# Nanobody design against a putative gamma-glutamylcyclotransferase

The target is a putative gamma-glutamylcyclotransferase from Planctomycetota.

Target sequence: MNLFTYGSLMFDEVWSRLVHGAYVKRAARLRGFARRRVQGDVYPVIVRSHDGDWVDGVVYFDIDPDDLRRLDLFEADAYDRQSHVILVEGCEEHWADAYVLKDGYRHMIHDCQWDPQWFEREALPIFLGNYRGFH

Starting nanobody, numbered sequentially along the chain: DVQLVESGGGLVQPGGSLRLSCAASESLSPFNSMAWYRQGPGEQRELVAVINLSGNTDYADSVKGRFTISRDNAKNMVYLLMSNLRPEDTAVYYCNRHLGGPWGQGTQVTVSS

Folding the sequences together gives this model.
């Protein structure tokens, strides 16, 4: 199973604290979704949008079932993991799962777009301080 | 935003038990799993246990079978029940979101005869 990521999981500092395996990763795009900030938090969500909308992200290939359980626990309860077709490096279609906001949580979306460069610069240092994950 | 206050630490003999509490100032987010961390003398802070809003959990190998994380969503509380405590469990214990964030003062647990 392949996993398309569009938020905190795109960053090695987050990924390496959550998963035990090593995976091939590539730039990818998901059509028909919009990426937004969560009210009162630093994380993004994606929701269905117009067919002309795209989300830029990273796909990780062939995720081990144990690591998938760790990722599902990290993403918590606000998301459904759904299968969608993605474009890898602009041209190759692959099936991948993505974490999509549950309908019941739509009221928590901020109007602002989520900025990966802002997250890396401003949010990651606050959250990833002096600690290590399991093990 | 959300303030987290740890309590319930203390001095306990090996084999003893303690229950740590984490009080949140407002409802805990469905976007974040909650966690307990600990930091021993001269060590990095380490993840001990994690729980999501639905009650799914995971634990560090060193504490599996001895520690239990739980939560009370109506009271905005997260708990860590520690049983069969060992000297190596001596640390400052912190509550936070799974990815981490601003750290509080923590609560000291000392396991000594």
């Amino acid at each position: 199973m392949n996993l398309f990521t569009y938020g905190s999981l795109m960053f090695d500092e987050v990924w390496s604290r959550l998963v035990h395996g090593a995976y091939v990763k590539r730039a990818a795009r998901l059509r028909g979704f919009a990426r937004r900030r969560v009210q009162g938090d630093v994380y993004p969500v994606i929701v269905r949008s117009h067919d002309g909308d795209w989300v830029d992200g990273v796909v990780y290939f062939d995720i081990d079932p144990d690591d998938l359980r760790r990722l599902d626990l990290f993403e918590a309860d606000a998301y459904d993991r759904q299968s969608h077709v993605i474009l890898v490096e602009g041209c190759e279609e692959h099936w991948a799962d993505a974490y999509v906001l549950k309908d019941g949580y739509r009221h928590m979306i901020h109007d602002c777009q989520w900025d990966p460069q802002w997250f890396e610069r401003e949010a990651l240092p606050i959250f990833l301080g002096n600690y290590r994950g399991f093990h | 935003d959300v303030q987290l206050v740890e309590s319930g630490g203390g001095l306990v003999q090996p084999g003893g038990s303690l229950r740590l509490s984490c009080a949140a100032s407002e409802s805990l987010s469905p976007f974040n799993s909650m966690a307990w961390y600990r930091q021993g003398p001269g060590e990095q802070r380490e993840l001990v246990a994690v729980i999501n809003l639905s009650g799914n959990t995971d634990y560090a190998d060193s504490v599996k079978g001895r520690f239990t994380i739980s939560r009370d969503n109506a009271k905005n509380m997260v708990y860590l029940l520690m049983s069969n405590l060992r000297p190596e469990d001596t640390a400052v214990y912190y509550c936070n979101r799974h990815l981490g964030g601003p750290w509080g003062q923590g609560t000291q647990v000392t396991v000594s005869s």

All structures and outcomes described here are computed predictions, and none rests on a binding measurement.

## CDR1 and CDR2 around target residues 73–79

Trial 1 makes the mutation F31E in the binder's CDR1, where the phenylalanine sits among target residues V38, V45, A78, Y79, L101 and M108. The result is a large predicted loss against the starting design. The variant cannot be placed on the target with confidence, probably because a charged carboxylate is a poor substitute for an aromatic ring in this mostly hydrophobic pocket.

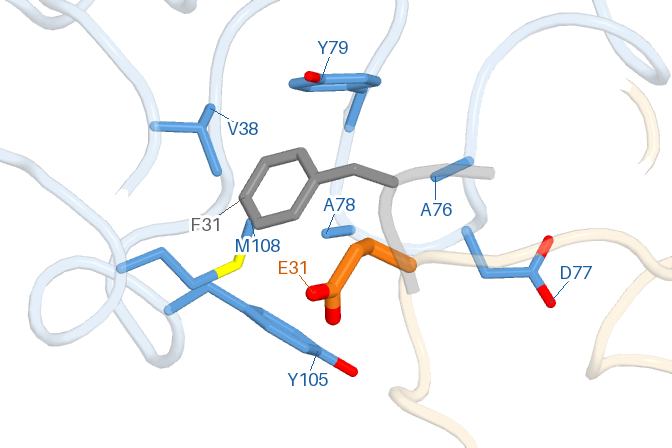
F31E is shown near target V38, A78, Y79 and M108, with the old side chain in gray, the new one in orange and target residues in blue. The close-ups each come from a single predicted structure, whose polar contacts are dashed; the description keeps to bonds found in a majority of the models.

Trial 2 tests S54G in CDR2. The serine hydrogen bonds to target D77 through both its backbone and its hydroxyl. Glycine comes out behind in the prediction. The backbone bond survives while the side-chain bond disappears, and binder L99 trades contact with target L128 for L18. The missing bond between hydroxyl and carboxylate is the simplest explanation, although glycine may also loosen the loop.

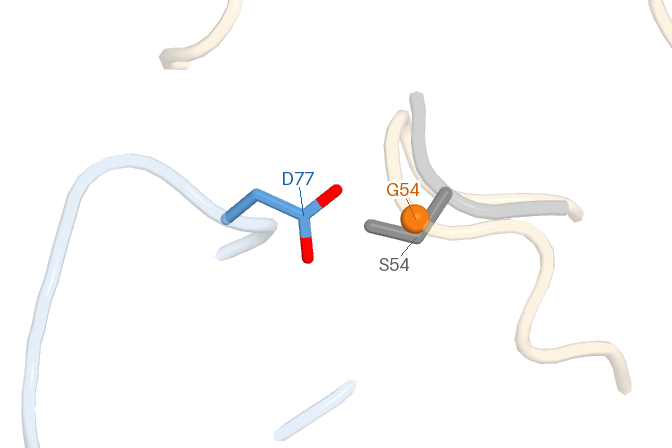
The binder's S54G mutation is shown beside target D77.

Trial 3 introduces N52M, replacing a CDR2 asparagine that rests against target L73 and D77. This brings a predicted loss, and no reliable pose emerges. Methionine is longer and cannot donate a hydrogen bond, so it may fit poorly beside the aspartate.

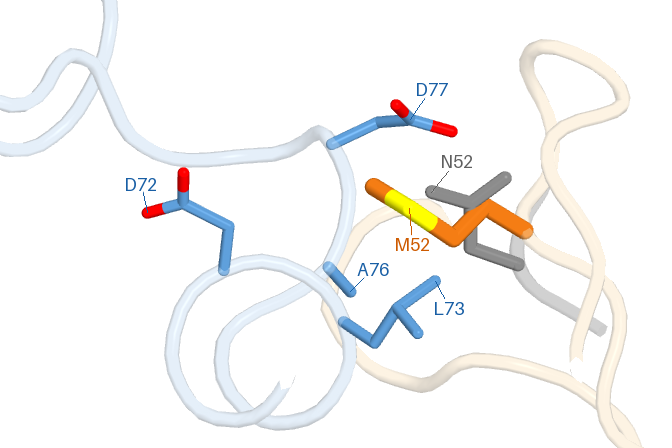
N52M is shown with target D72, L73, A76 and D77.

In trial 4, P30A replaces a CDR1 proline that touches target A78, Y105 and M108 and makes main-chain hydrogen bonds with target D77 and A78. The variant falls far behind in the prediction, and its placement is uncertain. The proline ring likely supplies nonpolar contact while holding the backbone in a shape suited to those bonds.

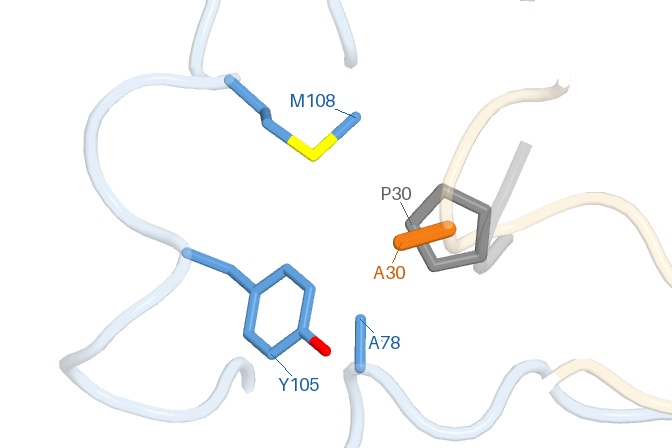
P30A is shown with target A78, Y105 and M108.

## The CDRs around target Y43, L73, F74 and D77

Trial 5 combines S33L and L99F, still on the starting design. Binder S33 hydrogen bonds to the backbone of target L73. Binder L99, in CDR3, lies against target V14, Y43, F74, F127 and L128, and its backbone bonds to target Y131. The predicted loss is large, leaving no dependable pose. Both side chains grow, so crowding is plausible, and leucine also lacks the serine hydroxyl. The trial does not separate these effects.

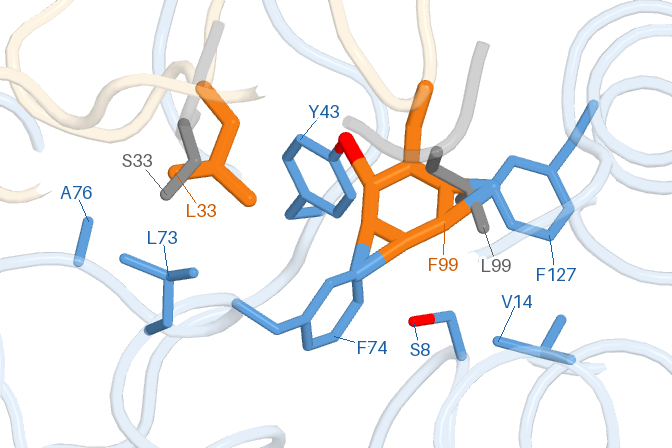
S33L and L99F are shown among target V14, Y43, L73, F74 and F127.

Trial 6 puts an aromatic ring, through N52F, where the asparagine meets target L73 and D77. It comes out far behind in the prediction and has no well-defined position on the target. Taken with the milder loss for flexible methionine, this suggests that binder position 52 has little room for a large nonpolar group.

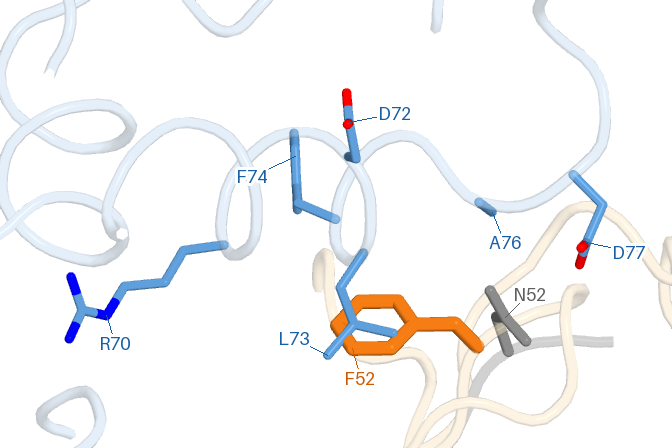
The N52F variant is laid onto the earlier design's pose near target D72, L73, A76 and D77.

Trial 7 makes L53I, R97P, L99A and G100N together. Binder L53 touches target D77 and bonds to it through the backbone, while R97 forms a salt bridge with target D41 and contacts F127. Binder L99 occupies the patch around target F74 and F127, and G100 only grazes target F127 and Y131. A large predicted loss follows, without a trustworthy pose. Removing the charge, shrinking the leucine or constraining CDR3 with proline could each contribute.

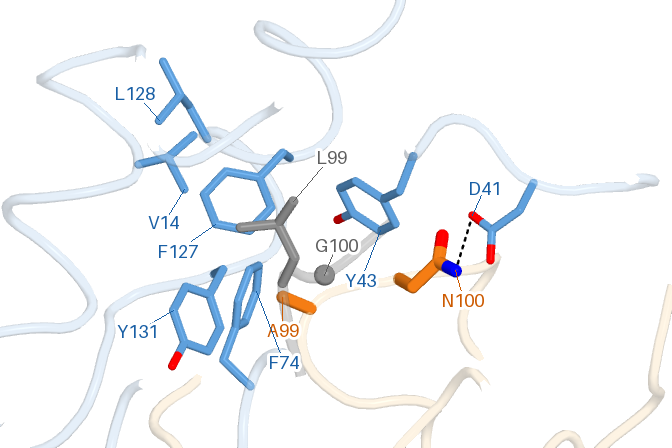
L99A and G100N are shown with target Y43, F74, F127 and Y131.

Trial 8 pairs F31N with N52D, changing the ring in the pocket around target V38 and Y79 and the asparagine beside target L73 and D77. The pair lands far behind in the prediction, and the arrangement of the complex is uncertain. As in trial 1, a polar group replaces the pocket's hydrophobic occupant. The new aspartate may also repel target D77.

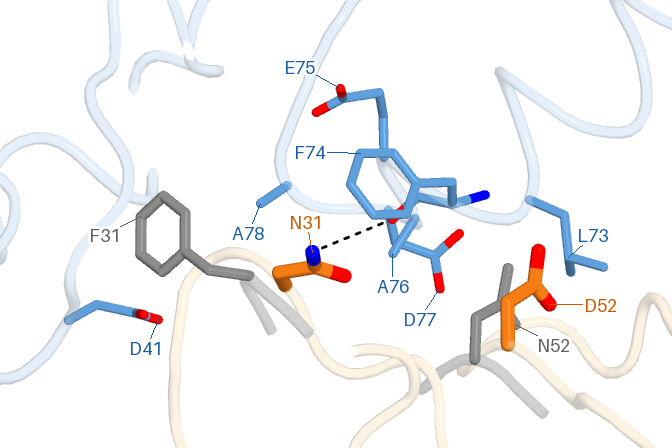
F31N and N52D are shown near target D41, L73, D77 and A78.

Trial 9 tests S29K with S33L. Binder S29 lies at the edge of contact with target D41, and S33 bonds to the backbone of target L73. The outcome is a predicted loss. No pose is reliable enough to show whether the lysine reaches D41. Leucine at position 33, shared with trial 5, is a plausible cause, though neither trial isolates it.

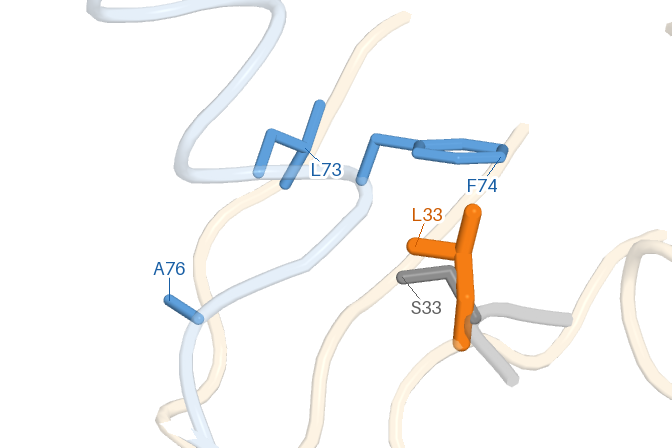
S33L is shown with target L73, F74 and A76.

Trial 10 combines L53V, S54Y, Y59L and L99F. Binder L53 and S54 both hydrogen bond to target D77, Y59 brushes target F134, and L99 sits against the patch around target F74 and F127. The prediction gives a large loss and no settled placement. Losing the serine's bond to D77 may matter, as in trial 2, and the new rings may be too bulky, but no single mutation can be blamed.

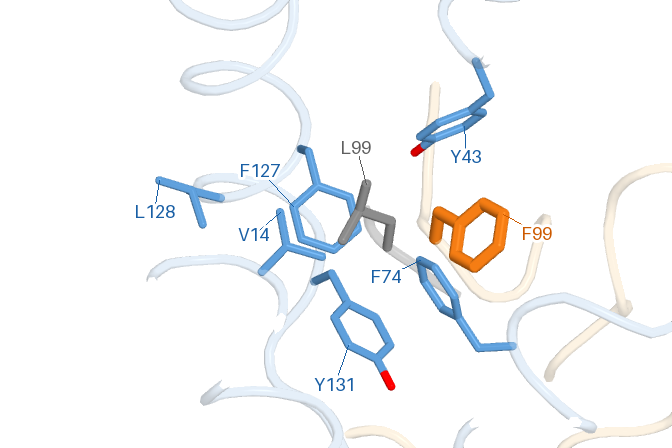
L99F is shown among target V14, Y43, F74, F127, L128 and Y131.

Trial 11 introduces N52T, N56R, H98L and G100H. Binder N52 rests against target L73 and D77, and H98 against target F74. Binder N56 scarcely reaches target L73, and G100 makes only marginal contact with target F127 and Y131. The variant comes out ahead in the prediction and becomes the best design so far, carrying all four mutations forward.

Binder T52 now hydrogen bonds to target D77, while R56 forms a salt bridge with that aspartate and bonds to the backbone of target A76. In CDR3, L98 keeps the contact with target F74, and H100 hydrogen bonds to target Y43 while lying against it and F127. Elsewhere, binder L99 gains target R17 and L18, and binder D58 gains target L73. Hydrogen bonds from binder N32 to target D41 and from binder R45 to target N130 disappear, as does the packing of binder L53 against D77. Better polar pairing around D77 and a ring filling the space beside Y43 probably outweigh these losses, though the credit belongs to the set.

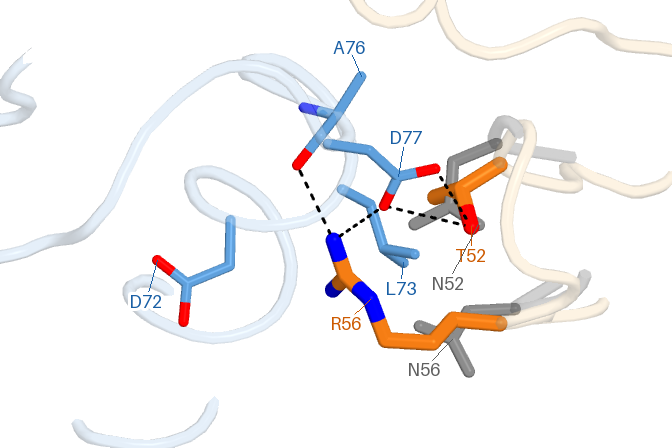
N52T and N56R are shown with target D72, L73, A76 and D77.

## CDR3 beside target I126

Trial 12 adds G101L to this design. The binder glycine only skims target I126, F127 and L128. The mutation yields a predicted gain and is kept. The new leucine lies against target I126 and G129, its main chain hydrogen bonds with that of I126, and binder Q44 picks up contact with target Y131. A side chain here probably covers exposed nonpolar surface and may steady the loop for backbone pairing.

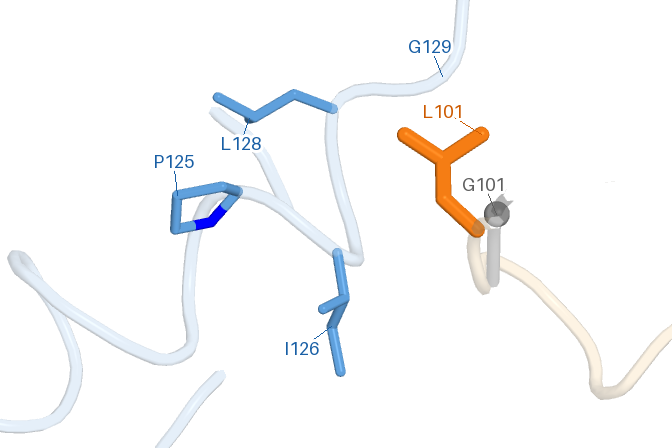
G101L is shown with target P125, I126, L128 and G129.

Trial 13 makes T57F and L101V in the binder. T57 has only glancing contact with target L73, and L101 has the contacts with target I126 and G129 just described. The pair comes out ahead in the prediction, giving a new best design so far. Binder V101 keeps the backbone bond and packing with I126 but no longer rests on G129, and F57 still hardly reaches L73. Binder L99 gains a backbone hydrogen bond to target Y131, while binder Q44 loses packing against target N130. These small shifts do not clearly explain the gain or assign it to either mutation.

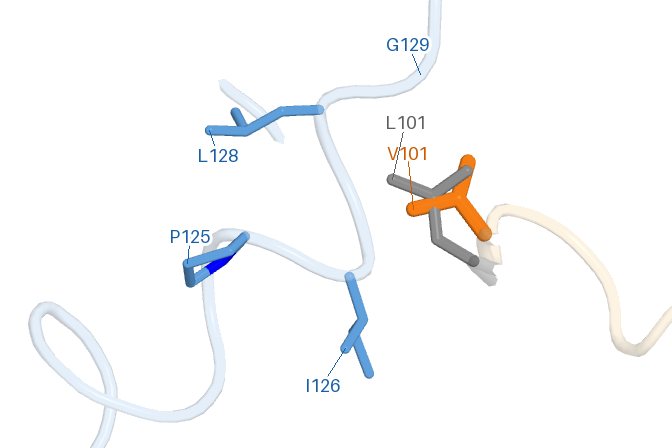
The binder's L101V mutation is shown with target P125, I126, L128 and G129.

## Binder position 33 and the neighboring loops

Trial 14 combines S33L, S54I, L99M and H100Y. The binder serines hydrogen bond to the backbone of target L73 and to target D77, respectively. Binder L99 by now touches target R17, L18, F74, F127 and Y131, while H100 bonds to target Y43 and also contacts I126 and F127. Against the best design so far, the predicted loss is large.

Binder L33 rests on target L73, F74 and A76, and I54 on target D77, but both lack the serine's side-chain bond. Binder M99 contacts a different set of target residues, Y43, F119 and F127, and Y100 exchanges the histidine's contacts for a backbone bond to target N130. The framework shifts too: binder Y37 and Q44 lose target Y131, which L47 and the CDR3 residue L98 now touch. Lost polar bonds and a rearranged CDR3 probably cost more than the new contacts return.

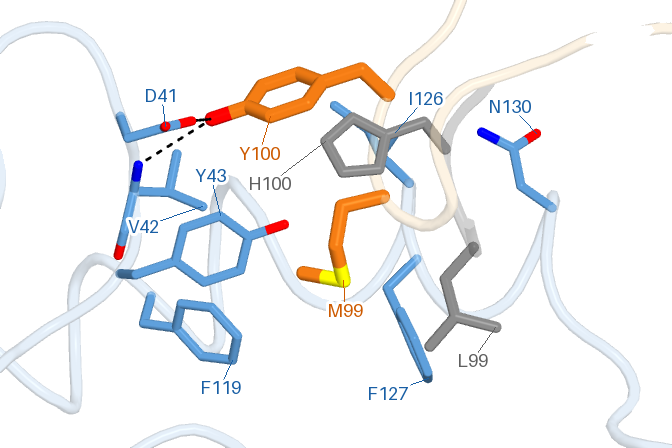
L99M and H100Y are shown near target Y43, F119, F127 and N130, with the old binder laid onto the new pose.

Trial 15 tests S33E, R56K, L99M and V101P. Binder S33 bonds to the target's L73 backbone, R56 engages target A76 and D77, L99 fills the patch around target F74, and V101 pairs its main chain with target I126. This variant finishes far behind in the prediction and cannot be confidently positioned. Proline has no backbone NH and could disrupt the pairing with I126, while glutamate is ill suited to donating a bond to a backbone carbonyl. The other mutations may contribute as well.

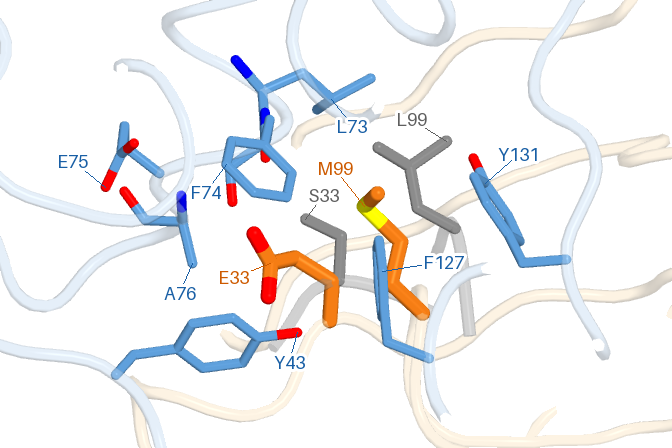
S33E and L99M are shown with target Y43, L73, F74, F127 and Y131.

Trial 16 makes S33I alone, replacing the hydroxyl that bonds to the backbone of target L73. The result is a large predicted loss. Isoleucine touches target F74 and A76, but the hydrogen bond is gone. Farther away, binder Q44 loses its bond to target N130 and its contact with Y131, and binder L47 loses its backbone pairing with target R132. New contacts from binder R56 to target L73 and from binder W103 to target N130 do not compensate. A branched nonpolar group here likely leaves the target backbone without a partner and nudges the framework out of place.

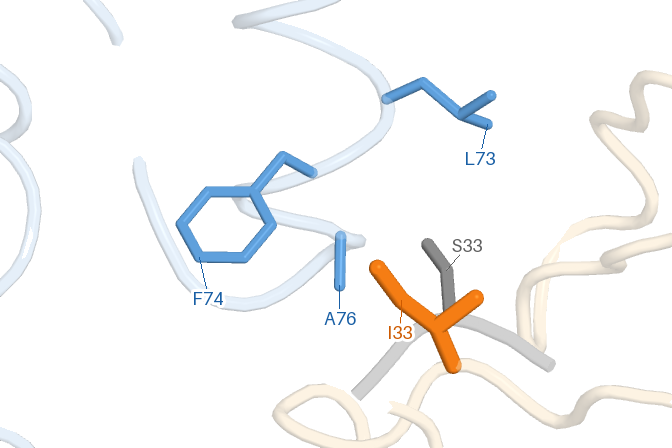
S33I is shown with target L73, F74 and A76.

## The whole interface

The best design overall comes from trial 13 and differs from the start by N52T, N56R, T57F, H98L, G100H and G101V. It comes out far ahead of the starting design in the prediction, with moderate confidence in its interface.

Final sequence: DVQLVESGGGLVQPGGSLRLSCAASESLSPFNSMAWYRQGPGEQRELVAVITLSGRFDYADSVKGRFTISRDNAKNMVYLLMSNLRPEDTAVYYCNRLLHVPWGQGTQVTVSS

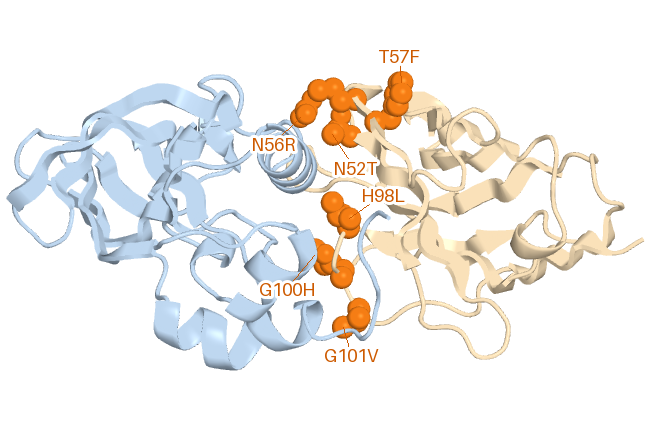
The final complex is shown with the target in pale blue, the binder in pale orange and the side chains that differ from the start as orange spheres.

The predictions favor a binder that keeps P30 and F31 in CDR1, with the aromatic ring in the pocket lined by target V38, V45 and Y79, and a small hydrogen-bond donor, serine, at position 33. In CDR2 they favor surrounding target D77 with short hydroxyl side chains at 52 and 54 and an arginine at 56. In CDR3 they favor leucines at 98 and 99 against target F74, histidine at 100 beside target Y43, and an aliphatic residue at 101 that pairs its backbone with target I126. Support for binder T52, R56, L98 and H100 comes from their joint introduction, and L99 is never changed alone. The binder's framework residues Y37, Q44, R45, L47 and W103 also line target residues 130–134, though no trial mutates them.

The predictions disfavor polar or charged replacements at binder position 31, loss of the proline at 30 or the hydroxyl at 54, and bulky nonpolar side chains at 33 or 52. Added hydrophobic surface appears useful beside target I126, whereas near the target's L73 backbone and D77 the predictions favor side chains that can donate a hydrogen bond.